# An antibody interface with the S1 motif of bS1

The target is the S1 motif domain of small ribosomal subunit protein bS1 from Staphylococcus aureus.

Target sequence: GDVIDGKVARLTQFGAFIDIGGVDGLVHVSELSHEHVQTPEEVVSIGQDVKVKIKSIDRDTERISLSIK

Starting antibody Fv, numbered sequentially along each chain: VH: QVQLQESGPGLVKPSQTLSLTCSFSGFSKLNTGHTYGWIRQPSGKGLEWLAHIDYVDSPTYNPSLKSRLTISKDTSKNQVSLKITSVTAADTAVYFCAHLDLFRVAFDYWGQGTLVTVSS VL: DIQMTQSTSSLSASVGDRVTITCRASQSIEDYLNWYQQKPGKAVKLLIYYASKLQSGVPSRFSGSGSGTDYTLTISSLQQEDFATYFCQQTDSPTLTFGQGTKLEIK

Computed backbone of the complex, before any changes:
């Protein structure tokens, strides 16, 4: 639930990868804005500084799901 | 370990609705980011993506088939379903369920497939 | 829609051969290119994602390369179990599309 600083590292049609201190997390396209967005490019750009919340961590795969909302 | 298993009717008559179910198991208890989809393959032909549905139940459909397709998910049963209305012989195919991994941006796990034949 | 073309539909080779399979996209897909292996009666298997990344559990004799519109799957020393059909796929566009497949057969 904590809000942390990150930087947009990569965009896919499914969401944005955010660098949060040497590891990447994924913000799903549904988590980029309270408004419906078609593509991540509508709301974020590569290199942009963002604030994100951690939604979940899968410790077995070391995958981090994030939200910008 | 992830498992996906398709279930379908085997035989469907033309003009009827084809209903398919995929049971999935072995995914992380933190079910964030999991997207499930359907792909089909007519005999001796290539693969055609049909639809996928994400963890917030937002569907995406192949535009060429969109008017006939409905994908849904029942999280309490660990199932994803696909309906195809008004089927014809062109819908005869092996139907695969697959997991779309959003980190790899790829279908990383597939079921074995189930054959559906549309015949009068 | 982005068309994915595998120019060779069938390819004959012997165990131990170096084999390449090519795939061309109708527009740049920014390395969102995957390779899959299909054998009769078995689940489809992901081999390569993001053009060149090897999926866990896939033997290192498989590799992917390319960029933009032109991509290649290479099997460095063909094994008996590698006789299968190989599909490329793009995931850059919302409409996901596959190549028509390349069947690798015993010579």
């Amino acid at each position: 639930g904590d809000v942390i600083d990150g930087k947009v590292a990569r965009l896919t049609q499914f969401g944005a990868f955010i660098d949060i201190g040497g590891v990447d997390g994924l913000v799903h396209v549904s988590e980029l804005s309270h408004e419906h967005v078609q593509t991540p490019e509508e709301v974020v750009s590569i290199g942009q500084d963002v604030k994100v919340k951690i939604k979940s961590i899968d410790r077995d795969t070391e995958r981090i799901s994030l939200s910008i909302k | 370990q992830v498992q996906l298993q398709e279930s379908g009717p085997g035989l469907v008559k033309p003009s009827q609705t084809l209903s398919l179910t995929c049971s999935f198991s072995g995914f992380s208890k933190l079910n964030t980011g999991h997207t499930y989809g359907w792909i089909r393959q007519p005999s001796g032909k290539g693969l055609e993506w049909l639809a996928h549905i994400d963890y917030v139940d937002s569907p995406t459909y192949n535009p060429s088939l969109k008017s006939r397709l409905t994908i849904s998910k029942d999280t309490s049963k660990n199932q994803v379903s696909l309906k195809i209305t008004s089927v014809t012989a062109a819908d005869t195919a092996v139907y695969f369920c697959a997991h779309l991994d959003l980190f790899r941006v790829a279908f990383d796990y597939w079921g074995q497939g189930t054959l559906v034949t549309v015949s009068s | 829609d982005i068309q994915m073309t595998q120019s060779t539909s069938s390819l004959s080779a012997s165990v131990g051969d170096r084999v390449t399979i090519t795939c061309r996209a109708s527009q740049s897909i920014e390395d969102y290119l995957n390779w899959y292996q299909q054998k009769p009666g078995k689940a489809v298997k992901l081999l390569i994602y993001y053009a060149s990344k090897l999926q866990s559990g896939v033997p290192s004799r498989f590799s992917g390369s390319g960029s933009g519109t032109d991509y290649t799957l290479t099997i460095s020393s063909l094994q008996q179990e590698d006789f299968a059909t190989y599909f490329c796929q793009q995931t850059d566009s919302p409409t996901l599309t596959f190549g028509q497949g390349t069947k690798l057969e015993i010579k």

All structures here are computer models, and the effects on binding are predicted from them rather than measured.

## CDR-H3 and the light-chain loops

What happens when heavy-chain F103I is combined with light-chain S93L?

Prediction: Computed binding goes down. In the starting design, our parent, heavy-chain Phe103 rests against target Phe17, Leu26 and Arg63, while the backbone of light-chain Ser93 hydrogen-bonds to target Gln13. The mutant cannot be placed reliably, so its contacts are unknown.

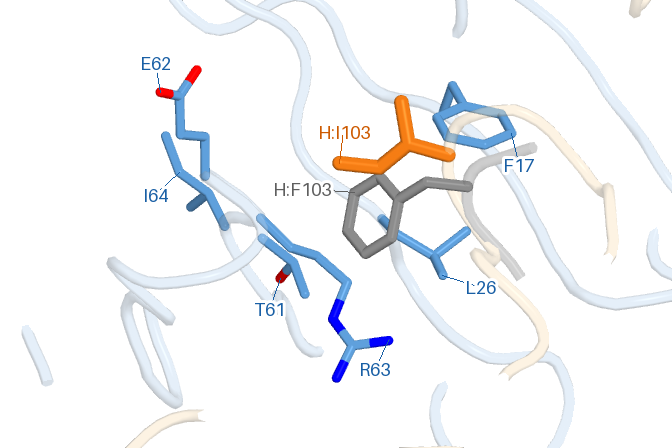
Heavy-chain F103I near target Phe17, Leu26 and Arg63, with the old side chain gray, the new one orange and target residues blue. In every panel, a dashed line is a polar contact in that particular model; the text goes by what most predictions agree on, which may be fewer bonds.

How about heavy-chain F103Q with light-chain Y50E?

Prediction: The mutant ranks lower. It gives up the heavy-chain Phe103 ring and a light-chain tyrosine that grazes target Arg10. Glutamine may suit the target's Phe17 and Leu26 poorly, but there is no dependable model, and either substitution could be responsible.

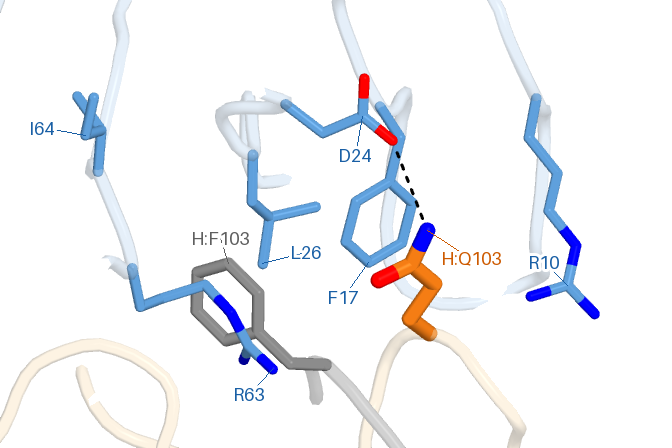
Heavy-chain F103Q beside target Phe17, Leu26 and Arg63.

## The target's charged residues and Gln13

What follows from heavy-chain L30V and light-chain Y32D?

Prediction: A large predicted gain makes this the new parent. Light-chain Tyr32 hydrogen-bonds to target Arg10 and the Leu11 backbone and lies against Thr12; aspartate trades these contacts for a salt bridge to Arg10. Heavy-chain Val30 settles against target Asp58, which leucine only brushes. Charge pairing and a closer fit may both contribute.

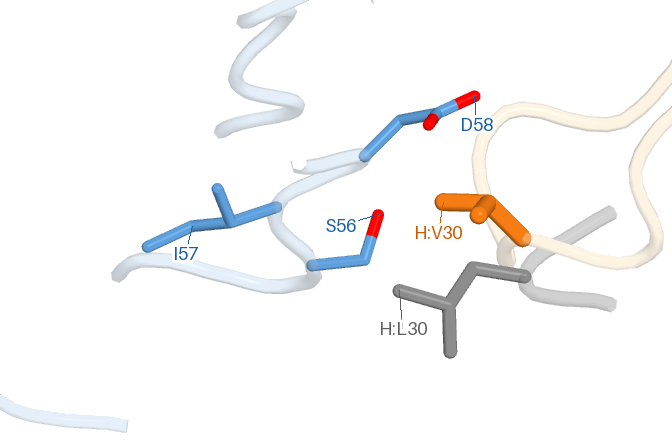
Heavy-chain L30V beside target Ser56, Ile57 and Asp58.

Where do heavy-chain T32D and V105P take this parent?

Prediction: Computed binding goes up, and both substitutions carry forward. Heavy-chain Thr32 skims target Ser56 and Ser65, whereas aspartate forms a salt bridge with Lys55. Heavy-chain Pro105 keeps valine's contact with target Phe14 but not Thr12. The benefit could come from the charge pair, a stiffer loop, or both.

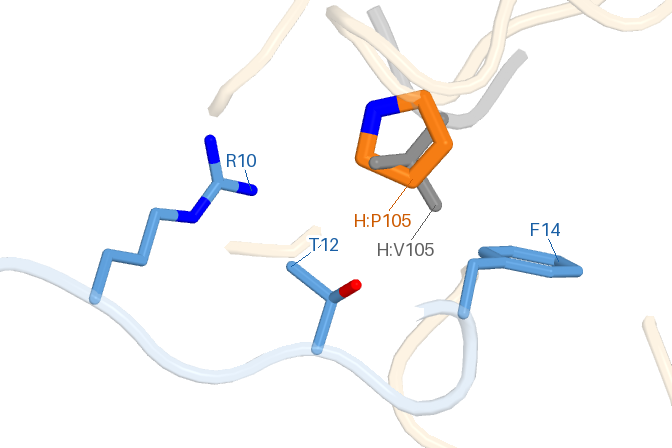
Heavy-chain V105P with target Arg10, Thr12 and Phe14.

What would you expect of light-chain S93D with L96Q?

Prediction: The pair is predicted to be tolerated, with no real change, and the parent stays. Light-chain residue 93 still bonds to target Gln13 through its backbone. Light-chain Gln96, like leucine, hardly reaches the target, and an added hydrogen bond from light-chain Thr91 to target Gln13 brings no evident benefit.

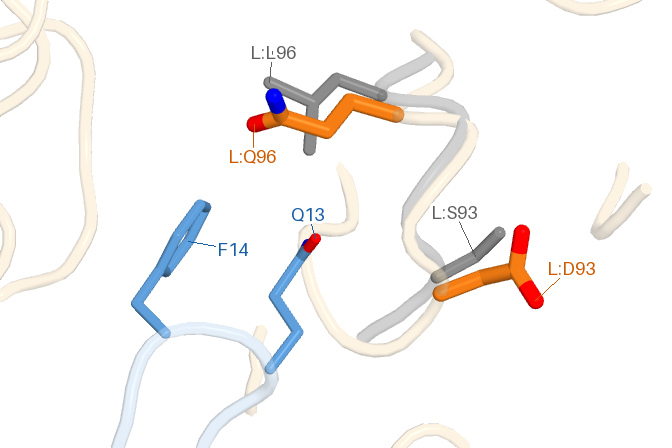
Light-chain S93D and L96Q near target Gln13 and Phe14.

## Around target Phe14 and His28

How does the complex respond to heavy-chain H52F and L100F?

Prediction: This pair is predicted to destabilize it. Both positions touch target Phe14 before and after, but heavy-chain Asp54 loses its hydrogen bond to target His28. The added bulk may nudge neighboring residues out of place.

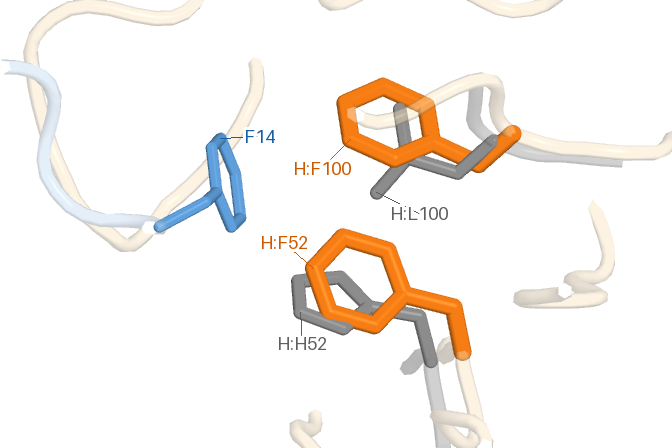
Heavy-chain H52F and L100F around target Phe14.

What does heavy-chain L102W do alone?

Prediction: Computed binding falls steeply. Leucine sits against target Phe14, and tryptophan extends that contact to Leu26, Val27 and His28. The broader contact does not explain the loss, though the large ring may be hard to accommodate.

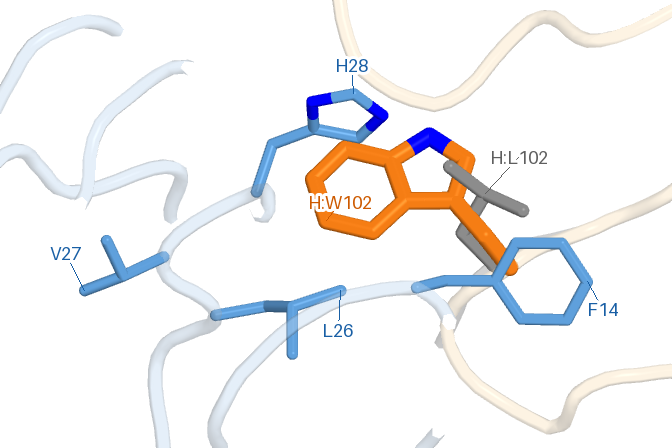
Heavy-chain L102W with target Phe14, Leu26, Val27 and His28.

And heavy-chain G33L?

Prediction: This substitution is predicted to be advantageous and joins the parent. Glycine has no consistent target contact, while leucine lies against target His28. That packing seems to outweigh losing both the salt bridge from heavy-chain Asp32 to target Lys55 and the hydrogen bond from heavy-chain Asp54 to target His28.

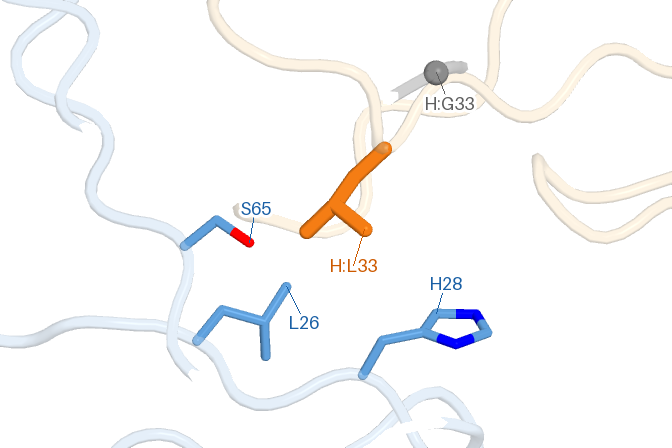
Heavy-chain G33L near target Leu26, His28 and Ser65, with the old binder laid onto the new pose.

## The heavy-chain loops from target Phe14 to Arg63

How do heavy-chain L102D and P105F fare together?

Prediction: They rank far lower. The parent's leucine and proline both meet target Phe14, and the mutant has no trustworthy pose. A carboxylate beside that ring could be costly, as could the bulk at 105.

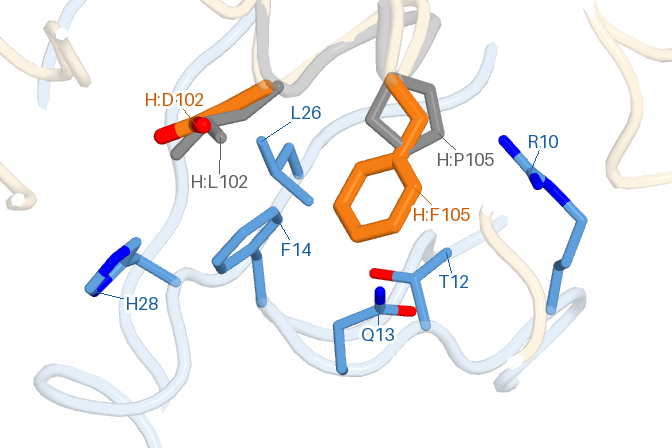
Heavy-chain L102D and P105F near target Thr12, Phe14 and Leu26.

What comes of pairing heavy-chain F103L with P105Q?

Prediction: The predicted loss is large. In this parent, heavy-chain Phe103 contacts target Leu26, Arg63 and Ile64; leucine exchanges Ile64 for Phe17. Heavy-chain Gln105 keeps target Phe14 and adds Thr12. Elsewhere, heavy-chain Leu33 leaves target His28, and heavy-chain Arg104 loses its backbone hydrogen bond to target Arg10. A new salt bridge from heavy-chain Asp108 to target Arg63 apparently cannot compensate.

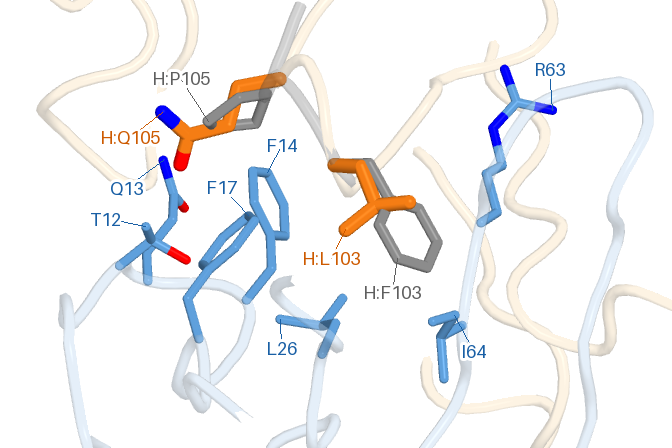
Heavy-chain F103L and P105Q with target Thr12, Phe14, Phe17, Leu26 and Arg63.

What if the substitutions are heavy-chain L33D and D101M?

Prediction: They are predicted to be severely damaging. They remove the leucine on target His28 and the aspartate paired with target Arg63. Either removal could matter, but the mutant's placement is too uncertain to interpret.

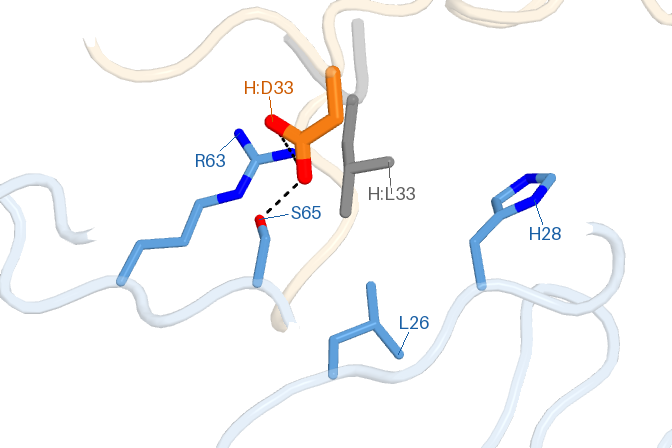
Heavy-chain L33D near target Leu26, His28 and Arg63.

Where does heavy-chain D54F rank?

Prediction: Far below the parent. Phenylalanine touches target His28, as aspartate does, but its neighbors rearrange. Heavy-chain Leu33 moves from target His28 to Asp58, heavy-chain Val30 and Asp32 gain contacts with target Ser56, and heavy-chain Tyr55 loses its hydrogen bond to target Ser30. A larger side chain here probably disturbs the surrounding fit.

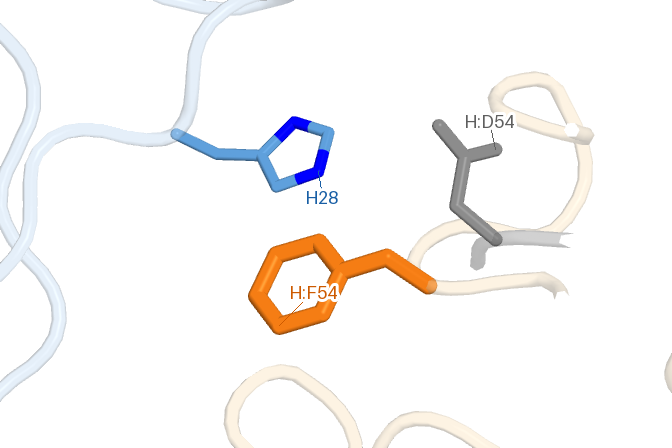
Heavy-chain D54F beside target His28.

What is the effect of heavy-chain V30Y with F103Q?

Prediction: Computed binding drops sharply. Heavy-chain Tyr30 retains the backbone hydrogen bond to target Ser56 but loses valine's contact with Asp58. Heavy-chain Gln103 meets target Phe17, Leu26 and Arg63 and hydrogen-bonds to the Ile64 backbone, while heavy-chain Tyr55 releases target Glu31. The new bond may be poor compensation for an aromatic ring, although V30Y could share the blame.

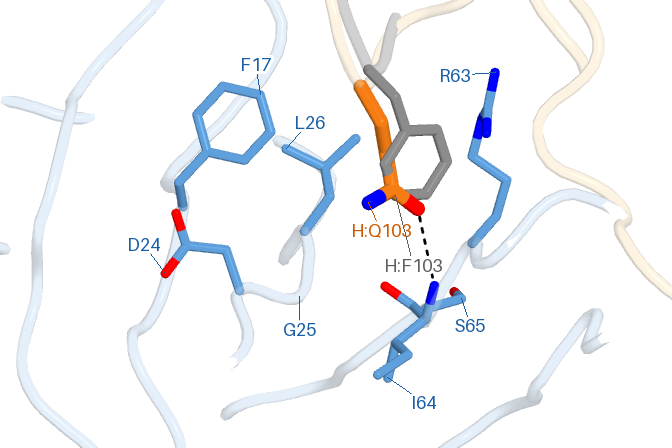
Heavy-chain F103Q among target Phe17, Leu26, Arg63 and Ile64.

## Both chains along the target's strands and loops

Does light-chain Y50W change the picture?

Prediction: Computed binding holds about steady, and the parent is retained. Both rings lie against target Arg10, suggesting that either aromatic face serves.

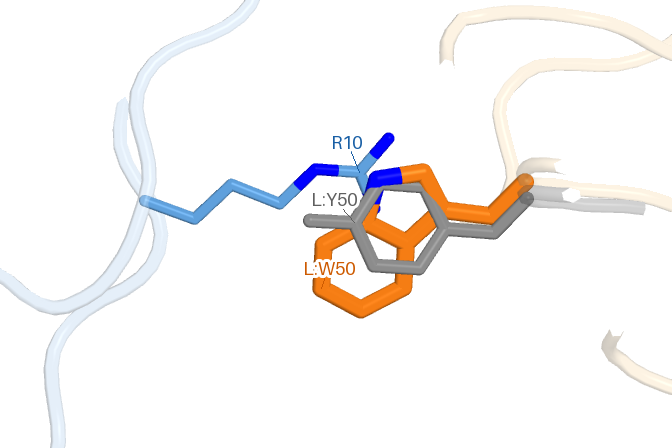
Light-chain Y50W beside target Arg10.

How does heavy-chain F103E compare with the parent?

Prediction: It is predicted to destabilize the complex greatly. The ring that contacts target Leu26, Arg63 and Ile64 is gone, and no reliable pose emerges. Despite the arginine, this patch seems to prefer a nonpolar ring, consistent with every other mutant at 103.

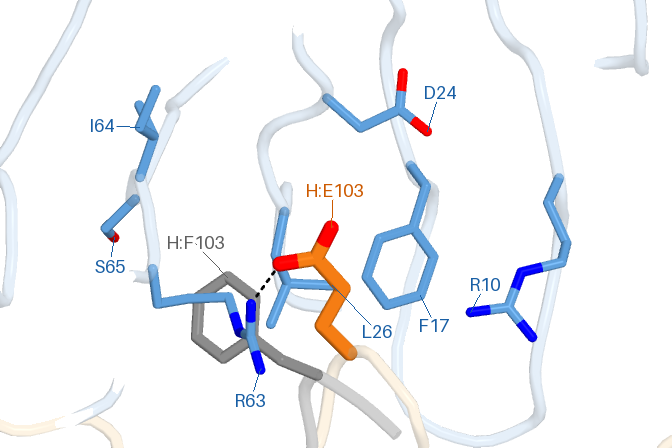
Heavy-chain F103E near target Phe17, Leu26, Arg63 and Ile64.

What about heavy-chain H52W with light-chain S93M?

Prediction: A large predicted loss results. Heavy-chain His52 only grazes target Phe14 in this parent, whereas tryptophan presses against Gln13 and Phe14. Light-chain Met93 preserves the backbone bond to target Gln13. These contacts leave the loss unexplained.

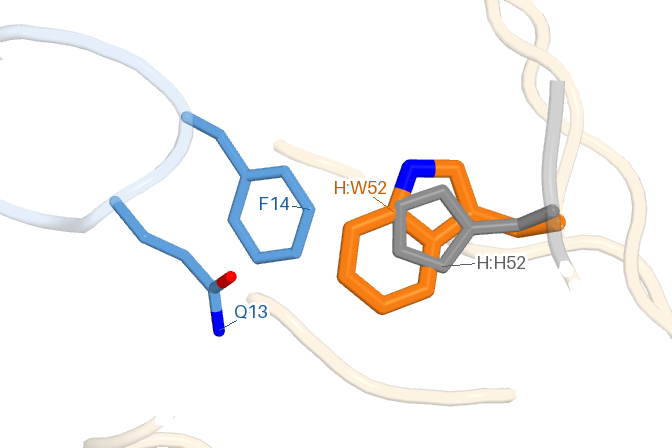
Heavy-chain H52W with target Gln13 and Phe14.

What does light-chain D32F bring?

Prediction: The mutant ranks lower. Phenylalanine rests on target Thr12 and forfeits the salt bridge to Arg10. Heavy-chain Arg104 also loses its backbone bond to that arginine, though heavy-chain Phe103 gains contact with target Phe17. This suggests that negative charge serves better here than a ring.

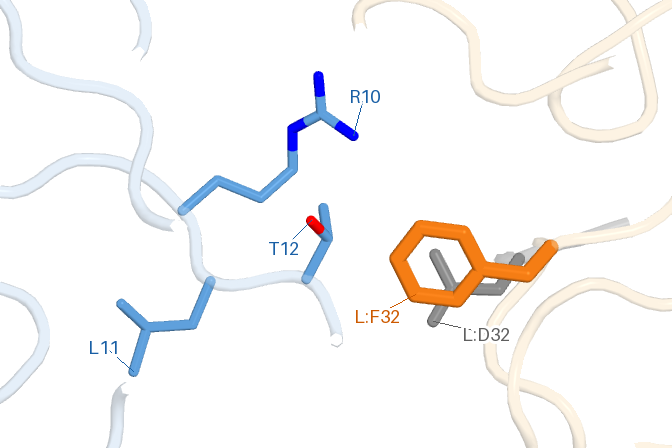
Light-chain D32F near target Arg10, Leu11 and Thr12.

How would you rank heavy-chain D54E with light-chain S93I?

Prediction: Computed binding goes far down. Glutamate keeps the contact with target His28 and adds a hydrogen bond, and light-chain Ile93 retains the backbone bond to target Gln13. However, heavy-chain Leu33 shifts from target His28 to Asp58 and Arg63, and heavy-chain Tyr55 loses its bonds to target Ser30 and Glu31. The resemblance to D54F points to size at 54, though S93I may contribute.

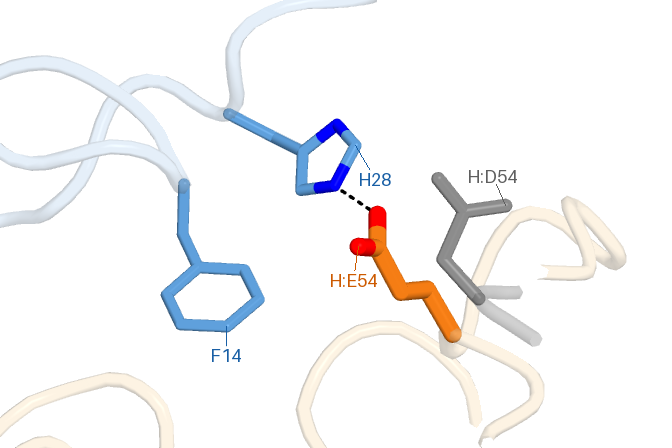
Heavy-chain D54E with target Phe14 and His28.

## What this target wants from a binder

The best design carries heavy-chain L30V, T32D, G33L and V105P with light-chain Y32D. Its predicted binding is far above that of the start, and its interface is modelled with confidence.

Its sequence: VH: QVQLQESGPGLVKPSQTLSLTCSFSGFSKVNDLHTYGWIRQPSGKGLEWLAHIDYVDSPTYNPSLKSRLTISKDTSKNQVSLKITSVTAADTAVYFCAHLDLFRPAFDYWGQGTLVTVSS VL: DIQMTQSTSSLSASVGDRVTITCRASQSIEDDLNWYQQKPGKAVKLLIYYASKLQSGVPSRFSGSGSGTDYTLTISSLQQEDFATYFCQQTDSPTLTFGQGTKLEIK

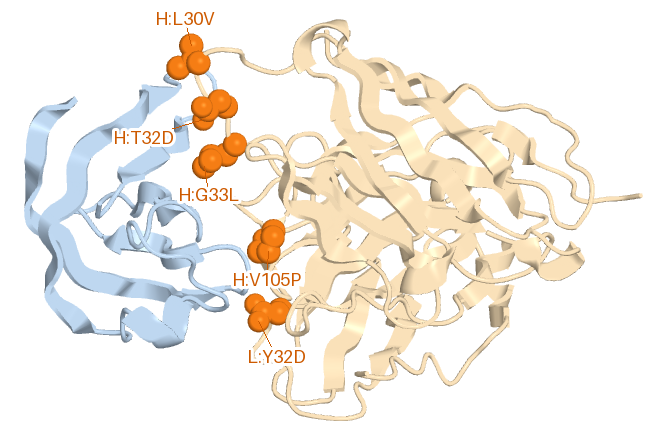
The whole final complex, with the target pale blue, the binder pale orange and side chains that differ from the start as orange spheres.

The predictions favor a nonpolar center, with heavy-chain Phe103 against target Leu26, Arg63 and Ile64, and modestly sized heavy-chain Leu100, Leu102 and Pro105 around target Phe14. At target His28, they favor heavy-chain Leu33, a short Asp54, and Tyr55, which also hydrogen-bonds to target Ser30 and Glu31.

The favored design answers the target's arginines with acids: light-chain Asp32 for Arg10 and heavy-chain Asp101 for Arg63. Either tyrosine or tryptophan suits light-chain position 50, while light-chain Thr91 and Ser93 hold target Gln13 through their backbones.

The predictions argue against replacing heavy-chain Phe103, enlarging heavy-chain Leu102 or Asp54, or removing the charge of light-chain Asp32. Larger rings at heavy-chain 52 and hydrophobic residues at light-chain 93 also look unfavorable, though they appear only alongside other substitutions. Added contact alone is a poor guide, so check what each substitution does to its neighbors.